A binder for this site on a phage tail protein from Gammaproteobacteria faces a problem of mixed chemistry. The surface combines strands and loops, with exposed backbone groups and small polar side chains lying among hydrophobic ones. Covering the hydrophobic groups is favorable, but any polar group that loses its water needs a new hydrogen-bond partner.

The target sequence: MTISIPLAQALLQQVKGALDGGFIYIYAGPVPATADTALDMAGAHTQVAKLEVAGQGLTFAAPVGNVLPKNPSEDWQGLIAFDGANAAASNLSPSFYRFCAAGDDGRGATTGIRLQGTAGGPASNAAVLFSSDTVVANGTNSTGISIFNVVADQAS

The starting design, a 64-residue minibinder: DDDDEEERALAAYLGITPAEAERDGVINPVGADAHQGGTPEEREEARRRFRRFVELRDRRRAAQ

The two are predicted to dock like this:
Amino acid sequence: MTISIPLAQALLQQVKGALDGGFIYIYAGPVPATADTALDMAGAHTQVAKLEVAGQGLTFAAPVGNVLPKNPSEDWQGLIAFDGANAAASNLSPSFYRFCAAGDDGRGATTGIRLQGTAGGPASNAAVLFSSDTVVANGTNSTGISIFNVVADQAS
Amino acid sequence: DDDDEEERALAAYLGITPAEAERDGVINPVGADAHQGGTPEEREEARRRFRRFVELRDRRRAAQ
Repeated sequence: MTISIPLAQALLQQVKGALDGGFIYIYAGPVPATADTALDMAGAHTQVAKLEVAGQGLTFAAPVGNVLPKNPSEDWQGLIAFDGANAAASNLSPSFYRFCAAGDDGRGATTGIRLQGTAGGPASNAAVLFSSDTVVANGTNSTGISIFNVVADQAS
Repeated sequence: DDDDEEERALAAYLGITPAEAERDGVINPVGADAHQGGTPEEREEARRRFRRFVELRDRRRAAQ
């Protein structure tokens, strides 16, 4: 099944409206079955980073065709700082991300709007690729994302 | 330097700025739910270029 560009644009405007002002959280631990699943921050999951625009929420640019792109004028970055399970580790391996609407830290069972995807090192098949298999929390290291797209109907 | 030129060309192809290149954990969304070329073949090529970029950046850092 494919969708027309006007329908794709309508869907992506809803995604933009729901997620603009939100944040991307990067996690280590078992990848949850769904974006709605509560995390186990005491036992299995660690937040690795929170991506933001100099303390502000992330925005998308307007859709182009069937693609909703990261706002290209924004620098989506965050300090690598571990919170949750294994927070004392010297390094951790990111495994997934959640893009969460404002007011949602991504940890509870959902009542909010979220995207979730896998993360992994440069040789992985993850949805987002880190430039190394592990990240180090030393008080100054940061991470950031250069390109982020939401695509309506991958076939078009 | 030939490696430096290749690294810059790869970063430009991937949309990675010089500032982003120096971060630990540079993220590039060339995986399954994001794309920069449309076809599965183009996404696989982008992943190969990202791995090559990482290799050259890490080699440069080790030599500094």

All structures and binding outcomes here come from computational prediction, not from measurement.

The binder's strand, residues 25 to 28, pairs with the target's backbone around Leu129, Ser131 and Gly144. Its second helix lies near the target's Asp75 and Ser146, and its third faces Pro122 and Leu129 to Ser131. Each round makes replacements in the best design so far, called the reference, which at first is the starting design.

Round 1 makes D33E, which is predicted to be neutral. Either acid at this binder loop position only grazes the target's Ala127, so the extra methylene seems to find little to do. The binder's Arg47 loses its hydrogen bond to the target's Asn125 without evident cost. The reference is unchanged.

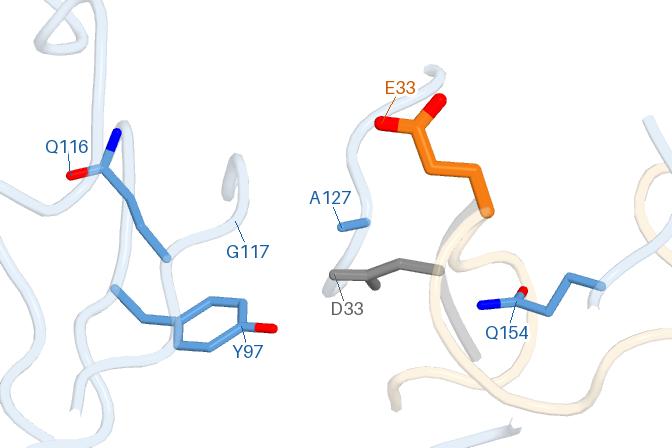
D33E near the target's Ala127, with the old side chain in gray, the new one in orange and target residues in blue. These views use one predicted model apiece and draw its polar contacts as dashes; some don't hold up in repeat predictions, and the text doesn't count them.

Round 2 combines L14F and F50V, and ranks worse. In the reference, Leu14 of the first helix skims the target's Ser146 and Ile147, while Phe50 of the third rests against Pro122, Leu129, Phe130 and Ser131. The variant cannot be placed reliably. Valine may be too small for that patch, although the two replacements cannot be separated here.

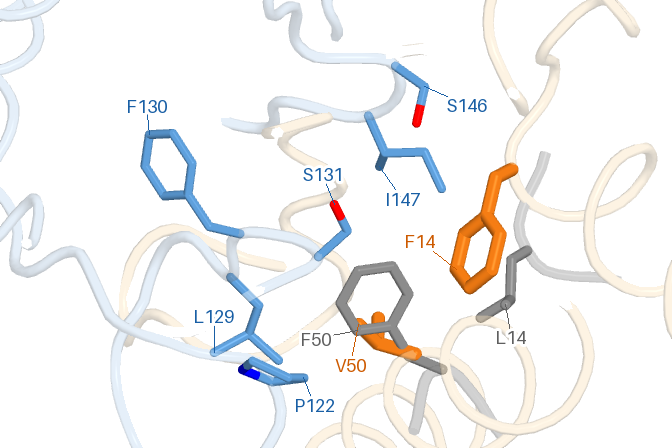
L14F and F50V with the target's Pro122, Leu129, Phe130, Ser131, Ser146 and Ile147.

In round 3, L14T with D33N scores far below the reference. Neither original residue makes much contact, and the variant's position is uncertain, so the contacts do not explain the drop. Threonine is a poorer helix former than leucine and could disturb the binder itself.

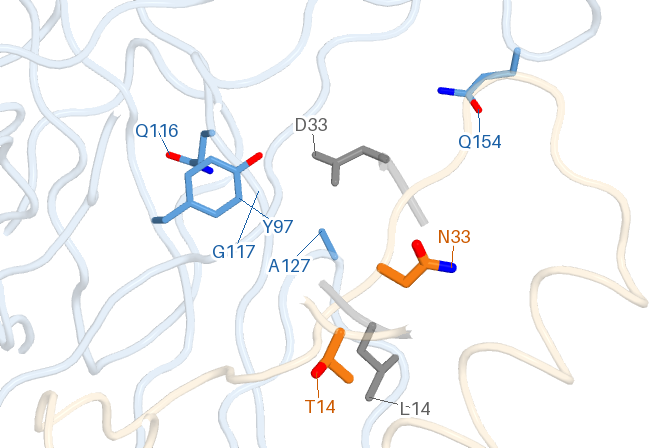
D33N and L14T, laid onto the reference pose, with the target's Tyr97, Gln116 and Ala127.

Round 4 pairs E20N with R51L and is predicted to strengthen binding. The binder's Glu20 lies against the target's Ser146, close to the like charge of Asp75. Neutral Asn20 instead hydrogen-bonds to Ser146 and meets Gly144, while the binder's Thr17 gains a backbone hydrogen bond to Ser146. Leu51 touches Pro122 and Ala123 just as arginine does. Relief of repulsion is a plausible cause, though it is not isolated. Both replacements enter the reference.

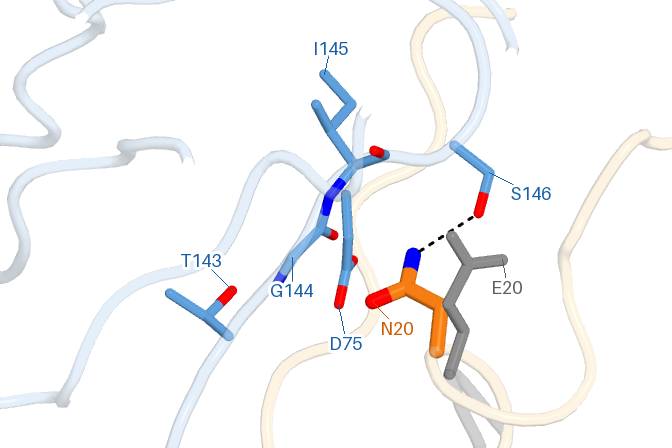
E20N beside the target's Asp75, Gly144 and Ser146.

With I27E and Q36A in round 5, predicted affinity is far lower, and no dependable complex emerges. The binder's Ile27 sits among hydrophobic target residues, including Val128, Phe130 and Ile145, where a carboxylate would probably be costly to bury. Alanine also cannot make the side-chain hydrogen bond from the binder's Gln36 to the backbone of the target's Asn149.

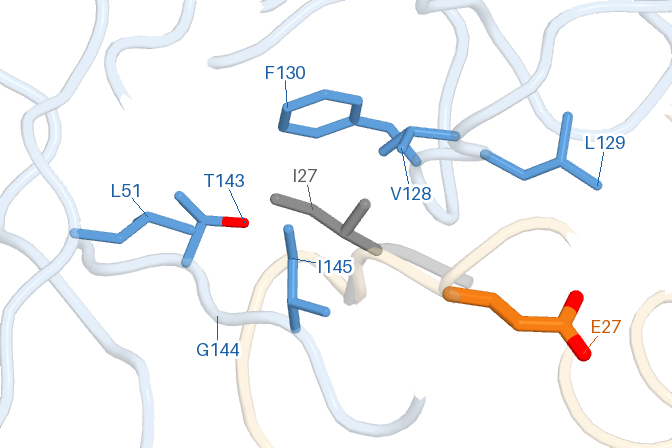
I27E among the target's Val128, Phe130, Gly144 and Ile145.

Round 6 tries V26H and R47L, and ranks far worse. In the reference, Val26 pairs through its backbone with the target's Ser131, and Arg47 lies on Leu129 while hydrogen-bonding to the backbone of Ser124. Leucine cannot supply that bond, and histidine might crowd the strand, but the variant's pose is too uncertain to tell.

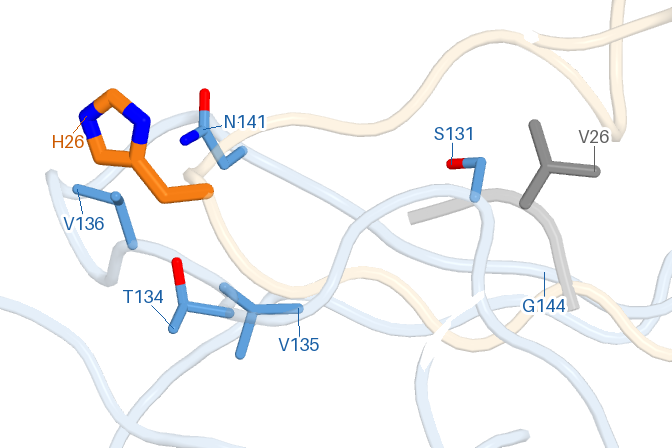
V26H, laid onto the reference pose, near the target's Ser131, Val135 and Asn141.

Round 7 makes G15F and scores level with the reference. The binder's loop glycine only brushes the target, whereas phenylalanine leans on Ile147 and makes a backbone hydrogen bond to Ser146. New contacts need not improve a prediction, and this replacement is not kept.

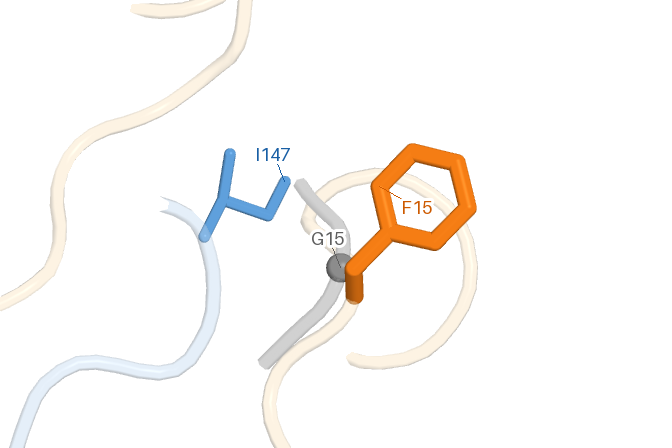
G15F next to the target's Ile147.

In round 8, R47T with F50W is predicted to be strongly deleterious. Both positions on the binder's third helix normally cover the target's Leu129. Threonine lacks arginine's reach, and tryptophan may be too large for the space phenylalanine fills. Without a reliable pose, either could be responsible.

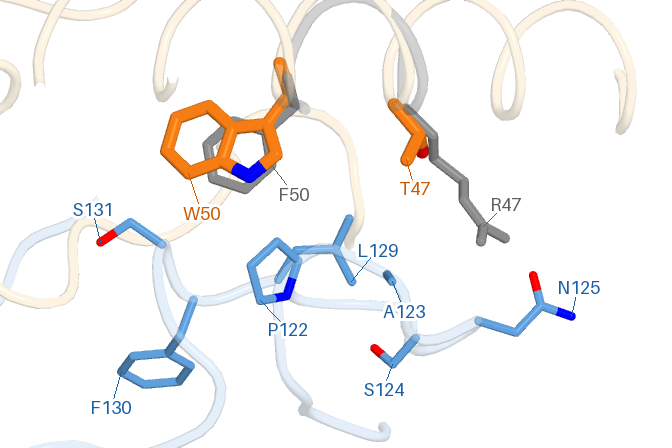
R47T and F50W with the target's Pro122, Ser124, Leu129 and Phe130.

Round 9 joins L14F to V54L and scores far below the reference. Locally it looks promising: Phe14 gains a backbone hydrogen bond to the target's Ser146, and Leu54 extends valine's contact with Ser131 to Pro122. The binder's strand gains contacts too. However, Thr17 and Asn20 lose their bonds to Ser146, and Asn20 leaves Gly144, suggesting that the added bulk shifts the binder unfavorably.

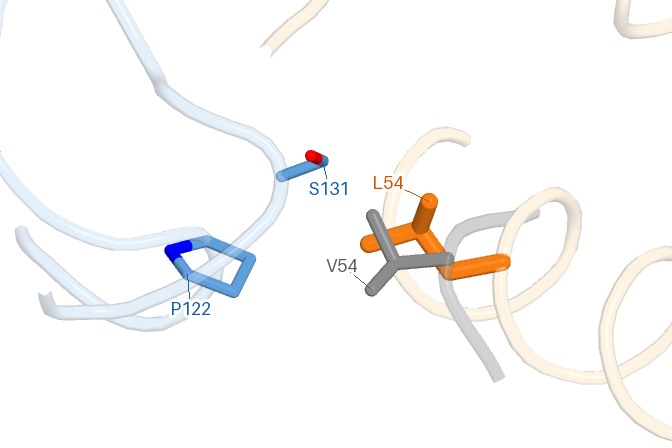
V54L against the target's Pro122 and Ser131.

Round 10, with L14Y and R47M, is predicted to weaken binding greatly, and yields no trustworthy placement. Tyrosine enlarges a binder residue that scarcely reaches the target's Ile147. Methionine could preserve arginine's contact with Leu129, but not its hydrogen bond to Ser124. Their separate effects are unknown.

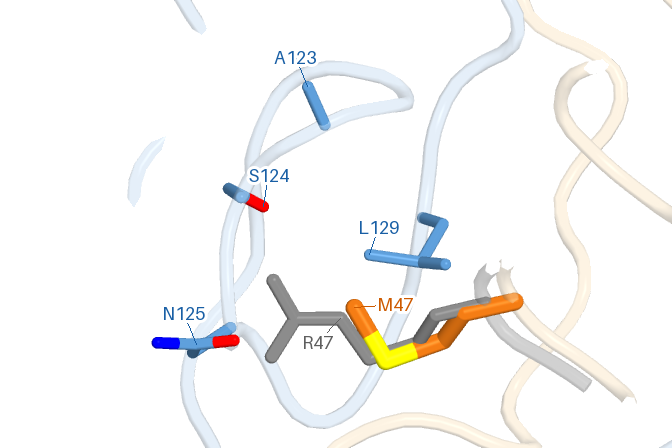
R47M near the target's Ser124 and Leu129.

Round 11 makes N20E and I27V, and ranks worse. Glutamate again sits near the target's Asp75, and the bonds from binder positions 17 and 20 to Ser146 disappear. Val27 loses isoleucine's hydrophobic packing and its backbone bond to Gly144. The result fits the repulsion proposed earlier, but poorer strand pairing could also account for it.

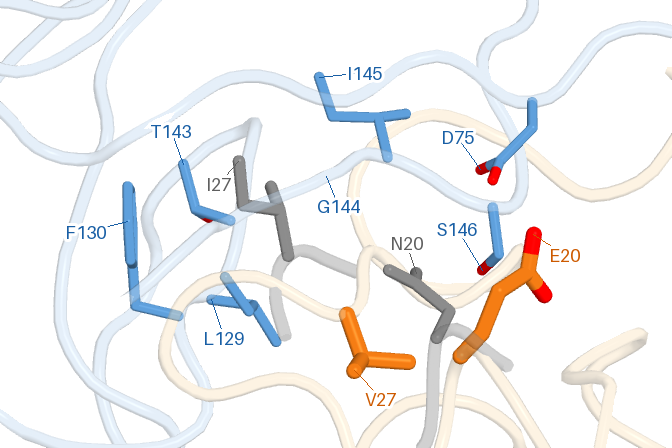
N20E and I27V with the target's Asp75, Phe130, Gly144 and Ser146.

For N28S in round 12, predicted affinity is about the same. Both binder residues pair with the target's Leu129 through the main chain, which presumably explains why swapping one small polar side chain for another matters little. Asn28 stays.

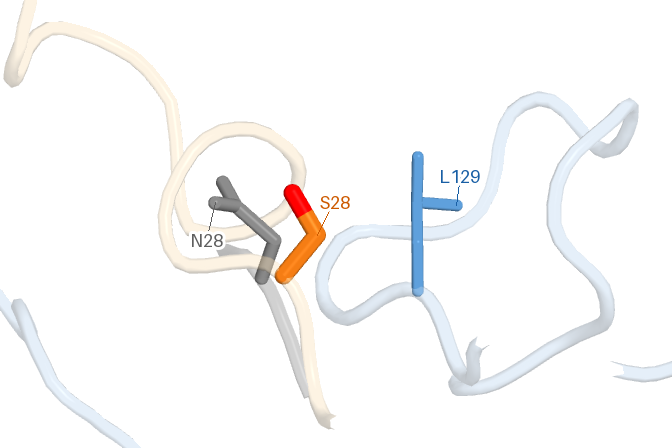
N28S alongside the target's Leu129.

Round 13 combines I27A and L51R and scores above the reference. Ala27 gives up most of isoleucine's packing, yet retains contact with the target's Phe130 and the backbone bond to Gly144 that valine lost. Arg51 touches Pro122 and Ala123 as leucine does. Elsewhere in the binder, Thr17 settles against Ser146 and Val26 loses a bond to Ser131. Strand pairing may matter more than bulk at position 27, but the contacts do not clearly explain the gain or assign it to either replacement. Both are carried forward.

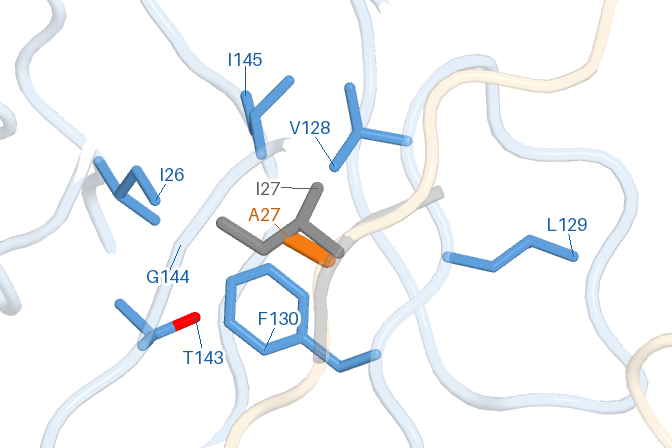
I27A facing the target's Phe130, Gly144 and Ile145.

In round 14, N28G with F50L ranks far worse. The binder's Gly28 no longer pairs with the target's Leu129, perhaps because glycine makes a strand more flexible. Leu50 keeps only Leu129 from phenylalanine's patch, and Ala27 slips off Phe130. Both packing and pairing suffer.

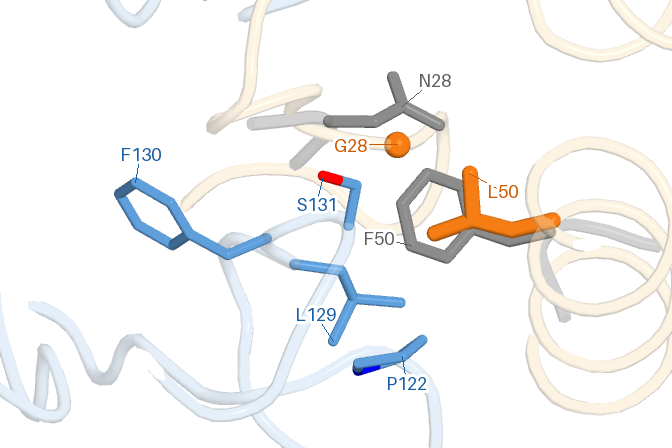
N28G and F50L with the target's Pro122, Leu129, Phe130 and Ser131.

Round 15 makes G25Y, which is predicted to be beneficial. The glycine in the binder's strand offers only backbone bonds, to the target's Ser142 and Thr143. Tyrosine keeps these, nestles against Ile80, Ser132, Val135 and Asn141, and hydrogen-bonds to the backbone of Val136. Its ring appears to fill unused space while its hydroxyl finds a polar partner. A few other contacts shift, including restoration of the bond from the binder's Val26 to Ser131. This single replacement earns the credit and joins the reference.

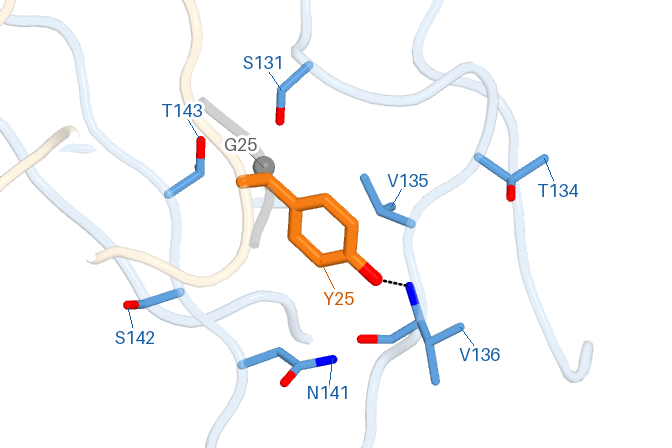
G25Y among the target's Val135, Val136, Asn141, Ser142 and Thr143.

In round 16, R51K is predicted to be neutral. Lysine keeps the binder's contact with the target's Ala123 and loses that with Pro122, suggesting a tolerant position. Arginine is retained.

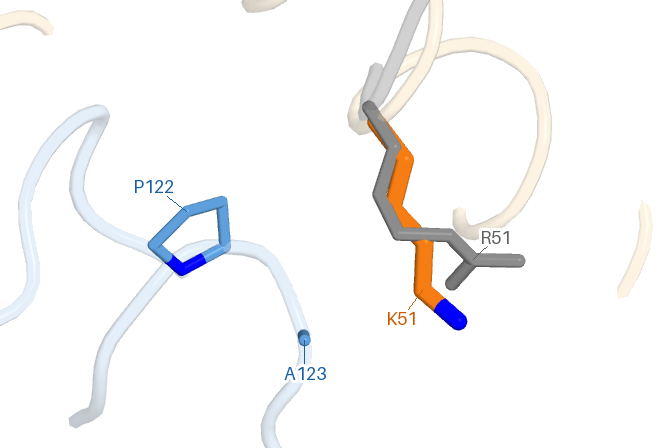
R51K by the target's Pro122 and Ala123.

Round 17 pairs A32L with F50L, and predicted affinity is much lower. The binder's Ala32 grazes the target's Asn125 and Ala126, whereas leucine finds no stable contact, and neighboring Asp33 leaves Ala127. Leu50 again reaches only Leu129. That recurring loss points toward position 50 without isolating it.

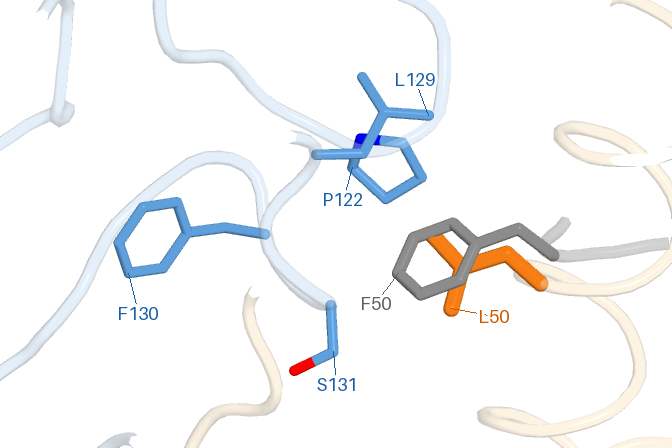
F50L with the target's Pro122, Leu129, Phe130 and Ser131.

Round 18 makes F50I and R57E, and scores far below the reference. The binder's Arg57 hardly reaches the target's Ser131, so it has much less contact to lose than Phe50. Still, reversing a charge can act at a distance, and the variant has no reliable pose to inspect.

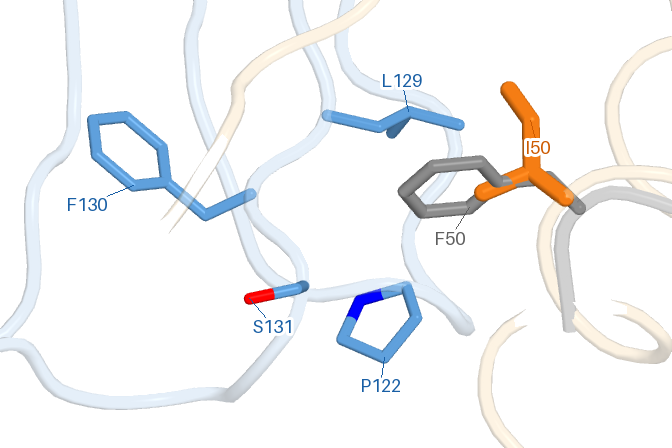
F50I near the target's Pro122, Leu129, Phe130 and Ser131.

Round 19 tests F50I alone, and it ranks far worse, so this replacement suffices for a large predicted loss. Isoleucine holds the target's Leu129 but releases Pro122, Phe130 and Ser131. The binder's Thr17 also loses its bonds to Ser146, and new bonds from Leu14, Arg51 and Arg57 do not compensate. A flat ring of phenylalanine's size seems to span this patch as a branched aliphatic side chain cannot.

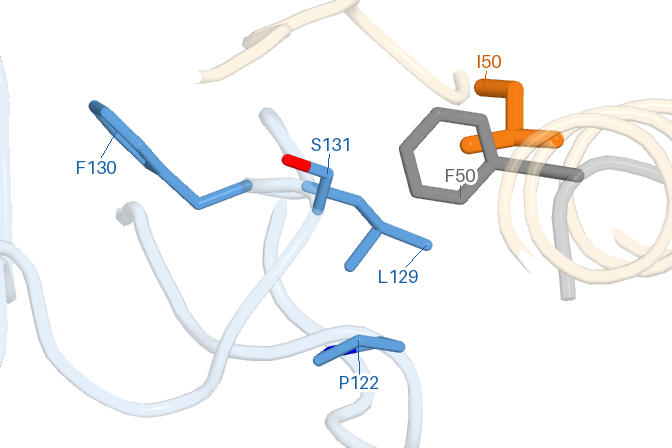
F50I on its own, with the target's Pro122, Leu129, Phe130 and Ser131.

The best design overall is that of round 15, carrying E20N, G25Y and I27A, with position 51 back to its original arginine. It ranks far better than the start, and its interface is predicted with confidence.

Its sequence: DDDDEEERALAAYLGITPANAERDYVANPVGADAHQGGTPEEREEARRRFRRFVELRDRRRAAQ

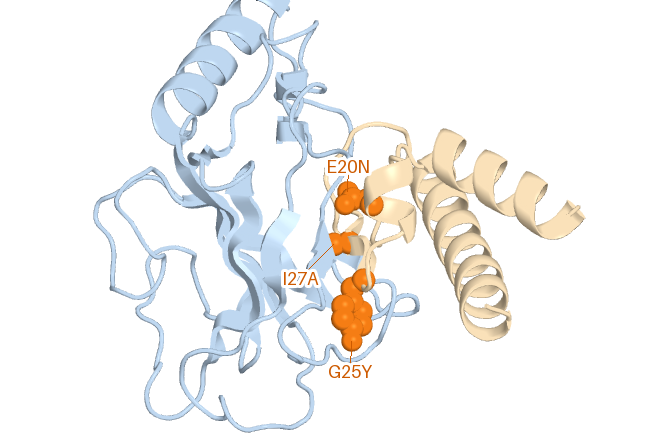
The whole final complex, with the target in pale blue, the binder in pale orange and side chains that differ from the start as orange spheres.

For this target, the predictions favor a binder strand that stays paired with Leu129, Ser131, Ser142 and Gly144, supported by two aromatic residues. Tyr25 supplies a ring beside the target's Ile80 and Val135 and a hydrogen bond to Val136. Phe50 covers the patch from Pro122 to Ser131, and every variant with a smaller or larger residue there ranks worse. Evidence from paired replacements favors a neutral hydrogen-bonding residue at binder position 20 and a small nonpolar one at 27. The binder's Arg23, which forms a salt bridge with Asp75, is present throughout but untested.

Binder positions 15, 28, 33 and 51 tolerate the single replacements tried. The predictions argue against acids at 20 or 27 and against glycine at 28, although these are only introduced alongside other changes. The same caveat applies to replacing Leu14 or Arg47, both of which are safest left in place.